Designing a minibinder against a Cof-like hydrolase

How can a small protein grip a surface where acidic side chains crowd around hydrophobic and aromatic ones? Covering nonpolar groups is favorable, but burying a carboxylate without a partner is costly. A site on a Cof-like hydrolase from Butyrivibrio poses this problem to a 72-residue minibinder, which meets it with two helices and the loop between them.

Target sequence: MAYKILAFDIDGTLTNSQKIITEETKRAIFAAMDKGCKVLIASGRPVKGLRGYAEELHLKENGGYILSLNGGYIMSCADEKVLYDVKVPKKYYKEIYELSKKHGVNLLTYQGETVISEDIDDEYLDIEARLNGLPKKKVDNLYEYLDFEVNKFLMTGDGDYLAEVEKDVYDKLHNNLDVYRSEPFFLEILPKDVNKGKALEALLAILGVDRDELMAFGDGYNDKTMVEYAGLGVAMGNAKDVVKEAADYVAPTNDEDGIVEVIHKFILD

Starting binder: MTLEEQFAELLAYLGKIAAKWKREGVNGRPLTDEQMVKSLMQMFDHLYRELGAEGIDADEFERELRRVVARA

The predicted pose of the binder on its target:
């Protein structure tokens, strides 16, 4: 089987427990690139939080891809062309904004690679910006500022209080949007059914690539759809049981450079 | 950076947040010291998980954080 695209989750898959991509893993990936494979990295992070990994793997030169926001966004690394972009429909923005005001919680979203909010001194917002290296921009009225569409919103607040907020927000929006907490202090509001598998299916259709030509590696719950969709779905040895059950192959762990075995077995050997 | 240095920097960062929360609350709402420790430990867990290195003792960190919150 000839694979054209190798898709890798970042944390727990491409990186080891110390958050590095080992030299052995990089050598295997570069060897696959020399065989003609394109590489895609897939993550829940925004693009800015993934640029370092894309540079480390030479994705610009490879003509590879970044899949960000758990499948809300796909960008070509060669020219930064946007190939897939799932946005919250504008008709919900007034209600989302009013819910944040009703509950007295901060609301944030993104304009390009900048976090935007009415309160940029919010400590939870600062964590989001810090972890992803995002500049912050204060706006006076977020609802009025948004004359463009965005991929998601976060409401922030104390975890116990935000759990109560979640009940009301979910009750009002869940028929049309996905609403869930990614952390006790982050309430996510995003389009329905955003996942890595659907995004990859859309990408492959654009590229004219068959799913049987896709190899995908993952470990977490958000990787299940990608692993299940790929012609060769690979679960890392440290993967959740549900991901291993969806996979065609279970590799050694990320700390054992499990990617290397798979690339050798299915691409190089 | 050593684990001791990482511990100290994270404690200082969360300590500044504690001081601010004592003055202003979280999103305009007051928190008790116990509620603050709980919320700051959730931030610690998220930051530590995303930054890597599993060497910091969470129980020891929480004990030091409680002292910082009490004095904030």
């Amino acid at each position: 089987m000839a694979y054209k695209i190798l898709a890798f989750d970042i944390d727990g898959t491409l990186t080891n427990s110390q958050k590095i991509i080992t030299e052995e893993t990089k050598r295997a990936i570069f060897a696959a690139m020399d065989k003609g494979c394109k590489v895609l990295i897939a993550s829940g992070r925004p693009v800015k939080g993934l640029r370092g990994y894309a540079e480390e793997l030479h994705l610009k030169e490879n003509g590879g891809y970044i899949l960000s926001l758990n499948g809300g966004y796909i960008m070509s690394c060669a020219d930064e062309k946007v190939l897939y972009d799932v946005k919250v429909p504008k008709k919900y923005y007034k209600e989302i904004y009013e819910l944040s005001k009703k509950h007295g919680v901060n609301l944030l979203t993104y304009q390009g690679e900048t976090v935007i909010s009415e309160d940029i001194d919010d400590e939870y917002l600062d964590i989001e910006a810090r972890l992803n290296g995002l500049p912050k921009k204060k706006v006076d009225n977020l609802y009025e500022y948004l004359d463009f569409e965005v991929n998601k919103f976060l409401m922030t607040g104390d975890g116990d209080y935000l759990a109560e907020v979640e009940k009301d927000v979910y009750d009002k929006l869940h028929n049309n949007l996905d609403v869930y907490r990614s952390e006790p202090f982050f309430l996510e509001i995003l389009p329905k059914d955003v996942n890595k598998g659907k995004a990859l299916e859309a990408l492959l259709a654009i590229l004219g690539v068959d799913r049987d030509e896709l190899m995908a590696f993952g470990d977490g719950y958000n990787d299940k759809t990608m692993v299940e969709y790929a012609g060769l779905g690979v679960a890392m040895g440290n993967a959740k049981d549900v991901v291993k059950e969806a996979a065609d192959y279970v590799a050694p762990t990320n700390d054992e450079d499990g990617i290397v075995e798979v690339i050798h077995k299915f691409i190089l050997d | 950076m050593t684990l001791e240095e990482q511990f100290a920097e994270l404690l200082a960062y969360l300590g500044k947040i504690a001081a601010k929360w004592k003055r202003e609350g979280v999103n305009g709402r007051p928190l008790t010291d116990e509620q603050m420790v709980k919320s700051l430990m959730q931030m610690f867990d998220h930051l530590y998980r995303e930054l890597g290195a599993e060497g910091i003792d969470a129980d020891e960190f929480e004990r030091e954080l409680r002292r910082v919150v009490a004095r904030a």

All structures and outcomes here are computed predictions, untested by experiment. Substitutions are always in the binder, and each variant is built on and compared with the current lead, initially the starting design.

1. Q: Can V26D be regarded as beneficial for engaging the target? A: Yes, it is predicted to be beneficial. In the binder's loop, valine rests against target D158. Aspartate instead hydrogen-bonds to that residue's backbone and to target Y124, while binder R29 gains a bond to the target G104 backbone. These bonds plausibly outweigh repulsion from nearby target E123. This variant becomes the current lead.

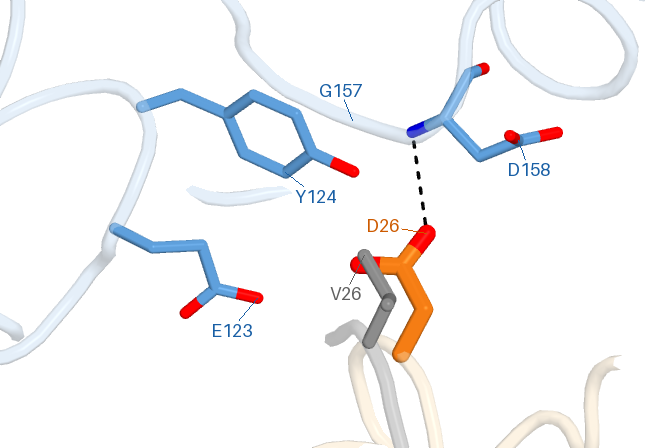
V26D near target E123, Y124 and D158, with the old side chain gray, the new one orange and target residues blue. Dashes in these pictures mark polar contacts in a single prediction; the text counts only contacts that most of the models share.

2. Q: Does R29V/M43Y make the binder stick better? A: No, predicted binding is far worse. Loop residue R29 ordinarily holds target G104 and Y161, while M43 in helix 2 nestles against target Y124, I127 and F185. The variant cannot be placed reliably on the target, and neither substitution can be blamed separately.

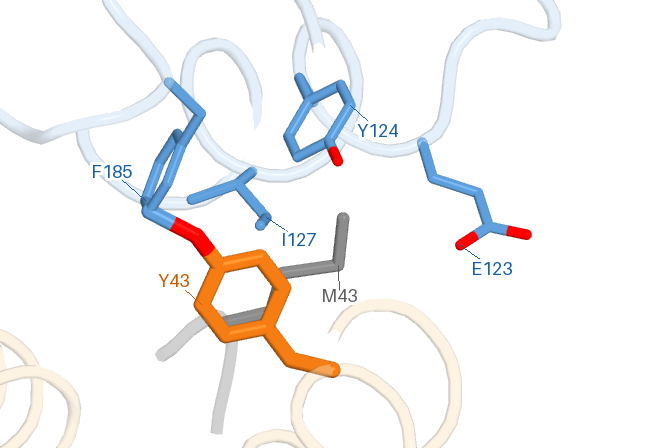
M43Y with target E123, Y124, I127 and F185.

3. Q: Imagine the current lead with only R29H changed. How would its affinity compare? A: Predicted affinity is much lower. Arginine bonds to the target G104 backbone and lies against target Y161, whereas histidine keeps no stable contact, probably for lack of reach. Binder D26 also loses its bond to the target D158 backbone.

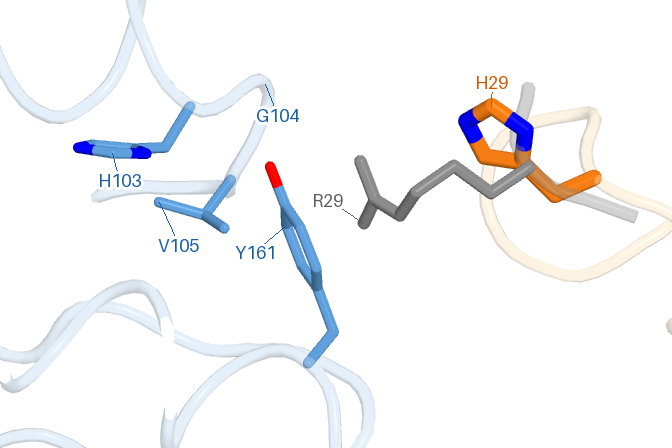
R29H with target H103, G104, V105 and Y161.

4. Q: Is W21M beneficial for engaging the target? A: No, it is modelled as detrimental. Tryptophan in helix 1 hydrogen-bonds to target E123 and covers both it and target Y124, while methionine only grazes them. Binder K20 also loses its bond to the target D121 backbone. A ring bearing a hydrogen-bond donor seems to suit this spot.

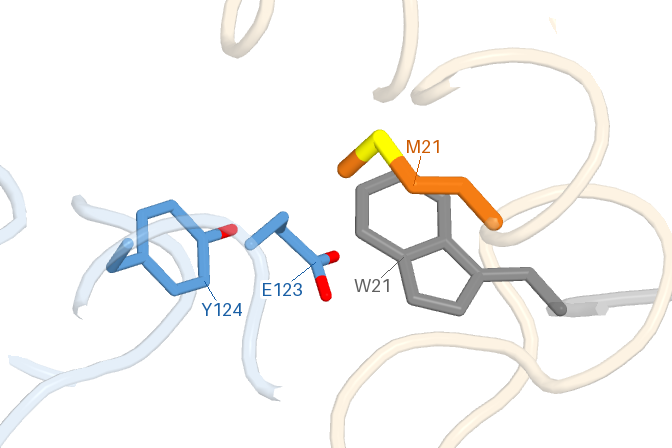
W21M with target E123 and Y124.

5. Q: Does K20R/R29P improve the binder's hold? A: No, computed binding is far worse. In helix 1, R20 preserves lysine's bond to target D121 and salt bridge with target E123. Proline still touches target Y161, but the loop's bonds to the target G104 and D158 backbones disappear. That suggests the loop is the trouble, although neither substitution is tested alone.

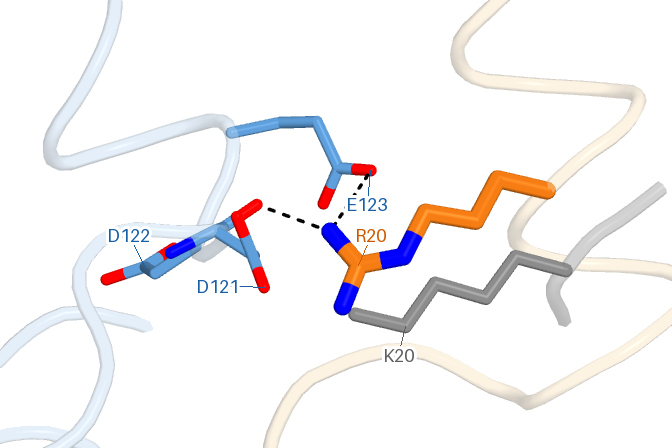
K20R with target D121, D122 and E123.

6. Q: Suppose the only difference is S39E. How would affinity compare? A: It is expected to be much lower. The small serine in helix 2 hydrogen-bonds to target D158, and with glutamate no dependable binding arrangement emerges. A longer, negative side chain probably crowds and repels that aspartate.

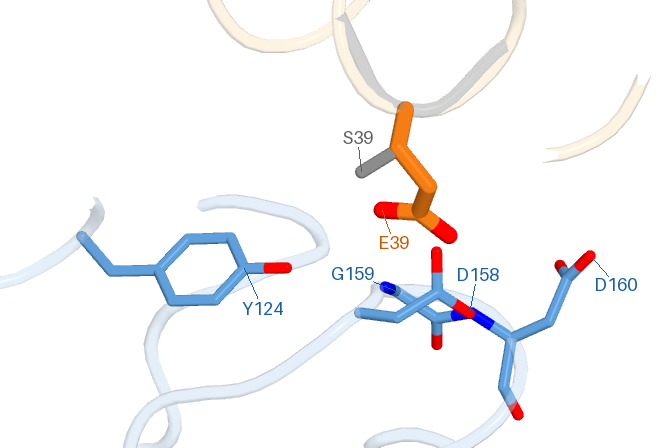
S39E laid onto the earlier design's pose, with target Y124, D158 and D160.

7. Q: Can Q42D be counted as beneficial? A: No, it is predicted to be inconsequential. Glutamine and aspartate both lie against target P184 and F185 from helix 2, so the shorter, charged side chain appears to do the same job. The current lead still carries only V26D.

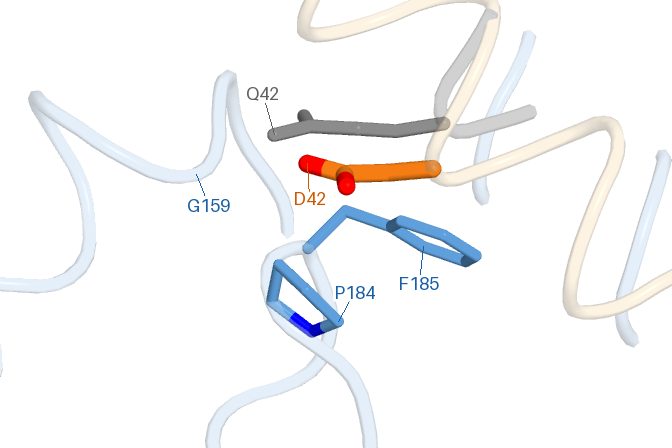
Q42D with target G159, P184 and F185.

8. Q: Does E50K make the binder stick better? A: No, it makes predicted binding worse. Either side chain at this helix 2 position touches target L131. Elsewhere, binder H46 and L47 gain packing, while binder R29 loses its bond to target G104. The contacts at position 50 itself do not explain the decline.

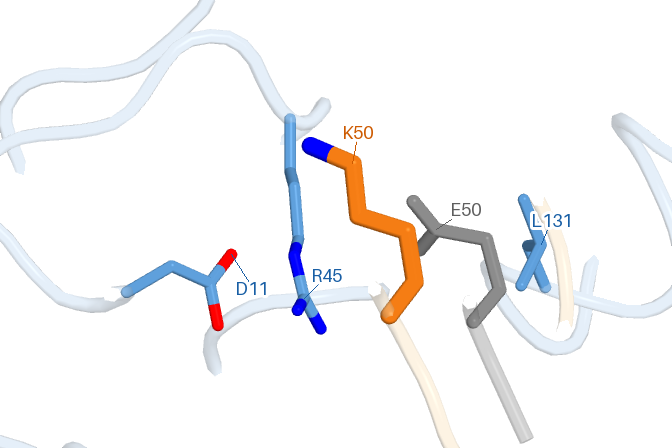
E50K with target D11, R45 and L131.

9. Q: Picture the current lead with D26S/H46Y. Where would its affinity stand? A: Modelled affinity is roughly unchanged. Serine gives up the loop's hydrogen bonds to target Y124 and D158. In helix 2, tyrosine loses histidine's bond to target E183 but keeps its packing on target L131, E183 and F185, adding I127 and F186. A loss and a gain may cancel. The variant is not carried forward.

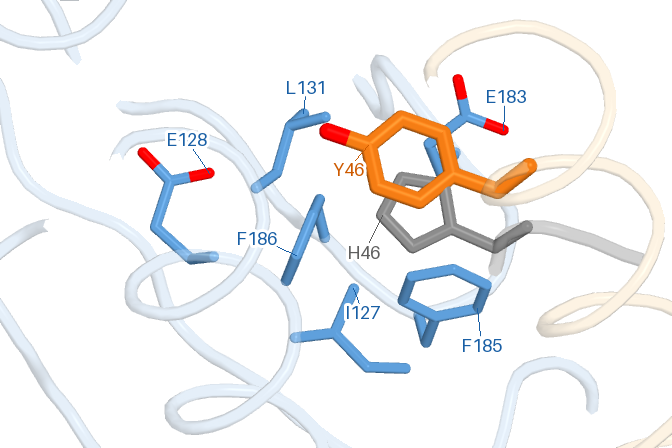
H46Y with target I127, L131, E183, F185 and F186.

10. Q: Can Y13Q/I17Y be regarded as helpful? A: No, the pair is predicted to be detrimental. In helix 1, Y13 hydrogen-bonds to target D126 and leans on target I127 and R130, of which glutamine retains only R130. Y17 keeps isoleucine's contact with target E123 and takes over D126 and I127. Moving the tyrosine one turn along apparently fails to replace the original arrangement.

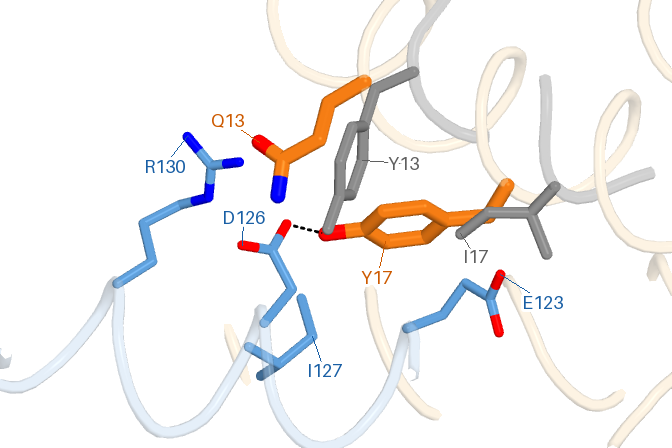
Y13Q/I17Y with target E123, D126, I127 and R130.

11. Q: Does Y13F/R29Y tighten the binder's grip? A: No, computed binding is far worse, and no trustworthy placement is found. Phenylalanine lacks the hydroxyl that bonds to target D126, and tyrosine replaces the arginine that reaches target G104 and Y161. Losing R29 fits the earlier setbacks, but the two effects are not separated here.

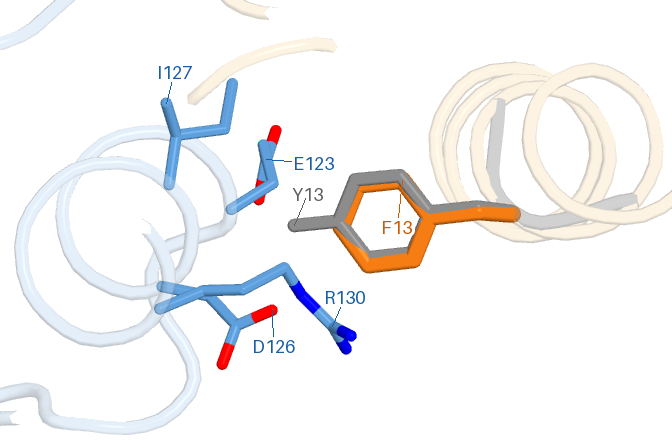
Y13F laid onto the earlier design's pose, with target D126, I127 and R130.

12. Q: Imagine a version differing only by W21Y/H46Y. How would its affinity compare? A: Predicted affinity is higher. Y21 trades tryptophan's packing and its bond to target E123 for a hydrogen bond to target Y124. Y46 again exchanges a bond to target E183 for added contact with target I127 and F186. Binder D26 settles against target G157 and D158, while binder S39 loses its bond to D158. Broader hydrophobic coverage may contribute, but the credit belongs to the pair. Both join V26D in the current lead.

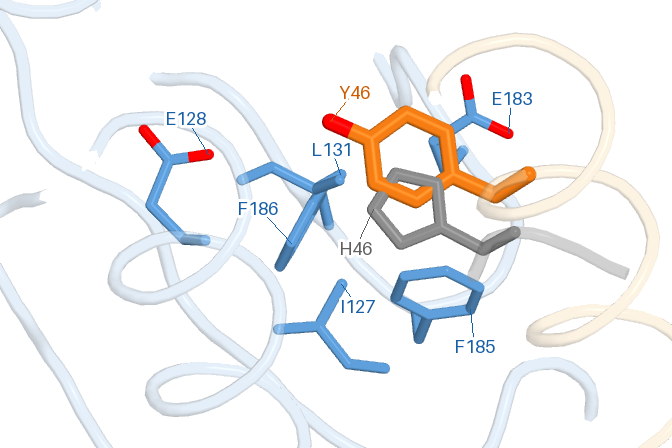
H46Y with target I127, L131, E183, F185 and F186.

13. Q: Is Q42L beneficial for engaging the target? A: No, it is modelled as strongly detrimental. Leucine keeps glutamine's contact with target P184 but loses target F185. Since aspartate is tolerated in variant 7, polarity or shape may matter here, though this modest contact change hardly explains so large a drop.

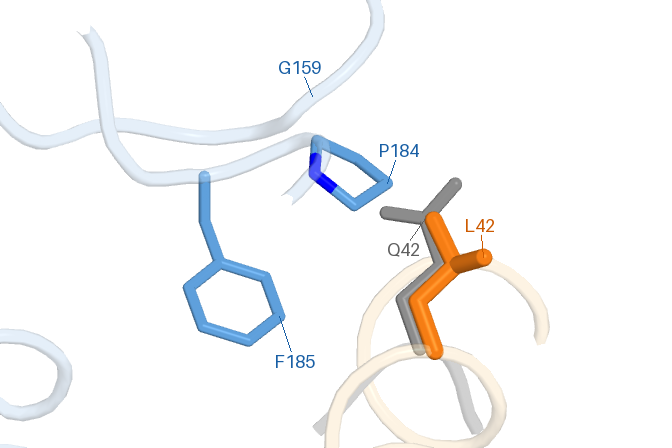
Q42L with target G159, P184 and F185.

14. Q: Does Y21W/D26V make the binder stick better? A: No, predicted binding is worse. Tryptophan regains its bond to target E123, but the bonds from positions 21 and 26 to target Y124 vanish, as does binder R29's bond to target G104. Binder N27 picks up the target D158 backbone, apparently without making up the loss. This variant is the starting design plus H46Y, so that substitution alone does not match the current lead.

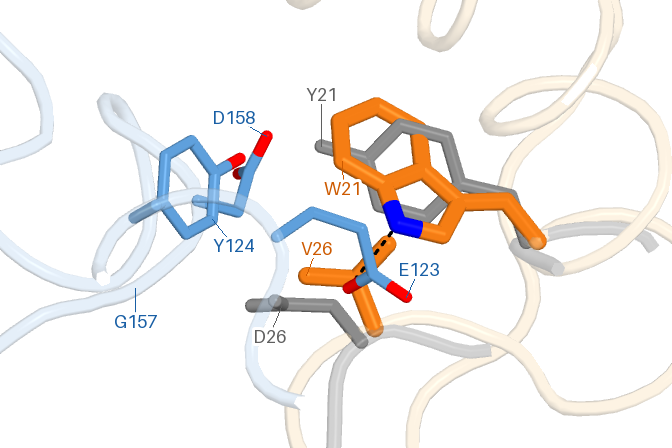
Y21W/D26V with target E123, Y124, G157 and D158.

15. Q: Suppose Y13N is the sole change. How would affinity compare? A: It is expected to be lower. Asparagine merely brushes target R130, losing tyrosine's bond to target D126 and its packing against target I127. It is probably too short to span the gap from helix 1.

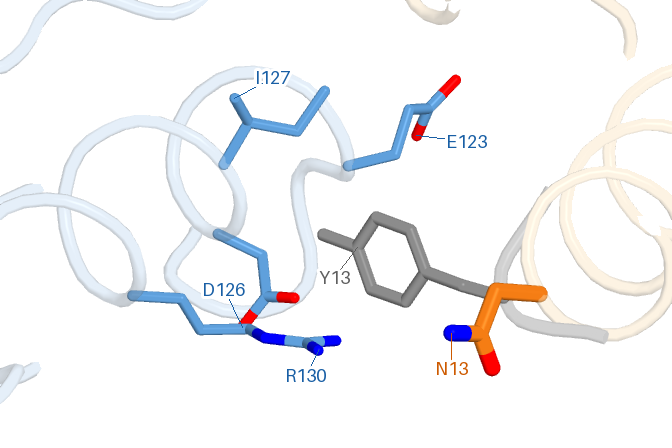
Y13N with target D126, I127 and R130.

16. Q: Can M43E be regarded as beneficial? A: No, it is predicted to be severely detrimental. Methionine fits among target Y124, I127 and F185, whereas the glutamate variant has no reliable bound position. Burying a charge among those largely nonpolar groups is the likely cost.

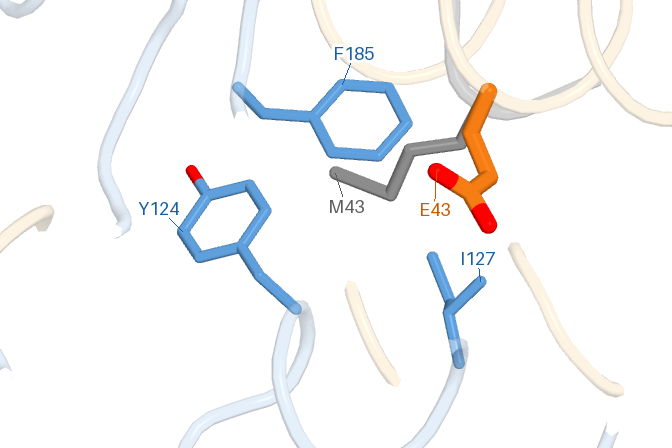
M43E laid onto the earlier design's pose, with target Y124, I127 and F185.

The best design overall is variant 12, carrying W21Y/V26D/H46Y. It is predicted to bind better than the starting design, and its interface is modelled with confidence.

Final binder: MTLEEQFAELLAYLGKIAAKYKREGDNGRPLTDEQMVKSLMQMFDYLYRELGAEGIDADEFERELRRVVARA

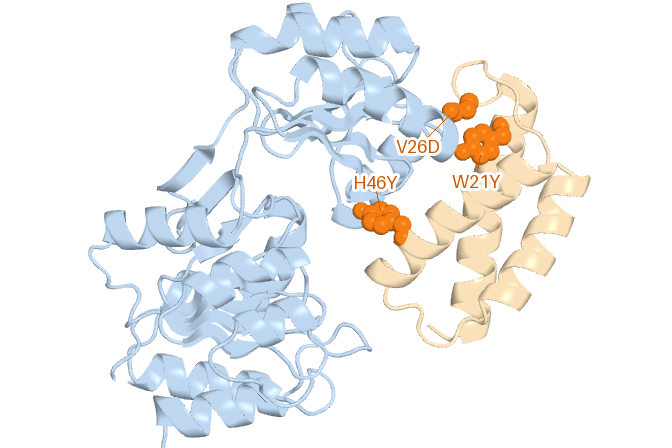
The whole final complex, with the target pale blue, the binder pale orange and the W21Y/V26D/H46Y side chains as orange spheres.

The predictions favor a binder that covers the target's hydrophobic patch around I127, L131, F185 and F186 with a flexible, nonpolar M43 and an aromatic Y46, the latter adopted together with Y21. Around that patch, they favor well-placed hydrogen bonds: Y13 reaching target D126, Y21 and D26 meeting target Y124, and D26 and a long R29 fastening the loop to the target backbone at D158 and G104. Binder K20, K38, R49 and E50 form salt bridges with target E123, D160, E183 and R45, respectively, although K38 and R49 are never varied.

The predictions also favor a small residue at binder position 39 and a polar one at 42. They argue against replacing R29, shortening Y13, or placing methionine at 21, glutamate at 39 or 43, leucine at 42 or lysine at 50. Charge is best judged locally, since even this acidic site appears to accept an aspartate that finds hydrogen-bond partners.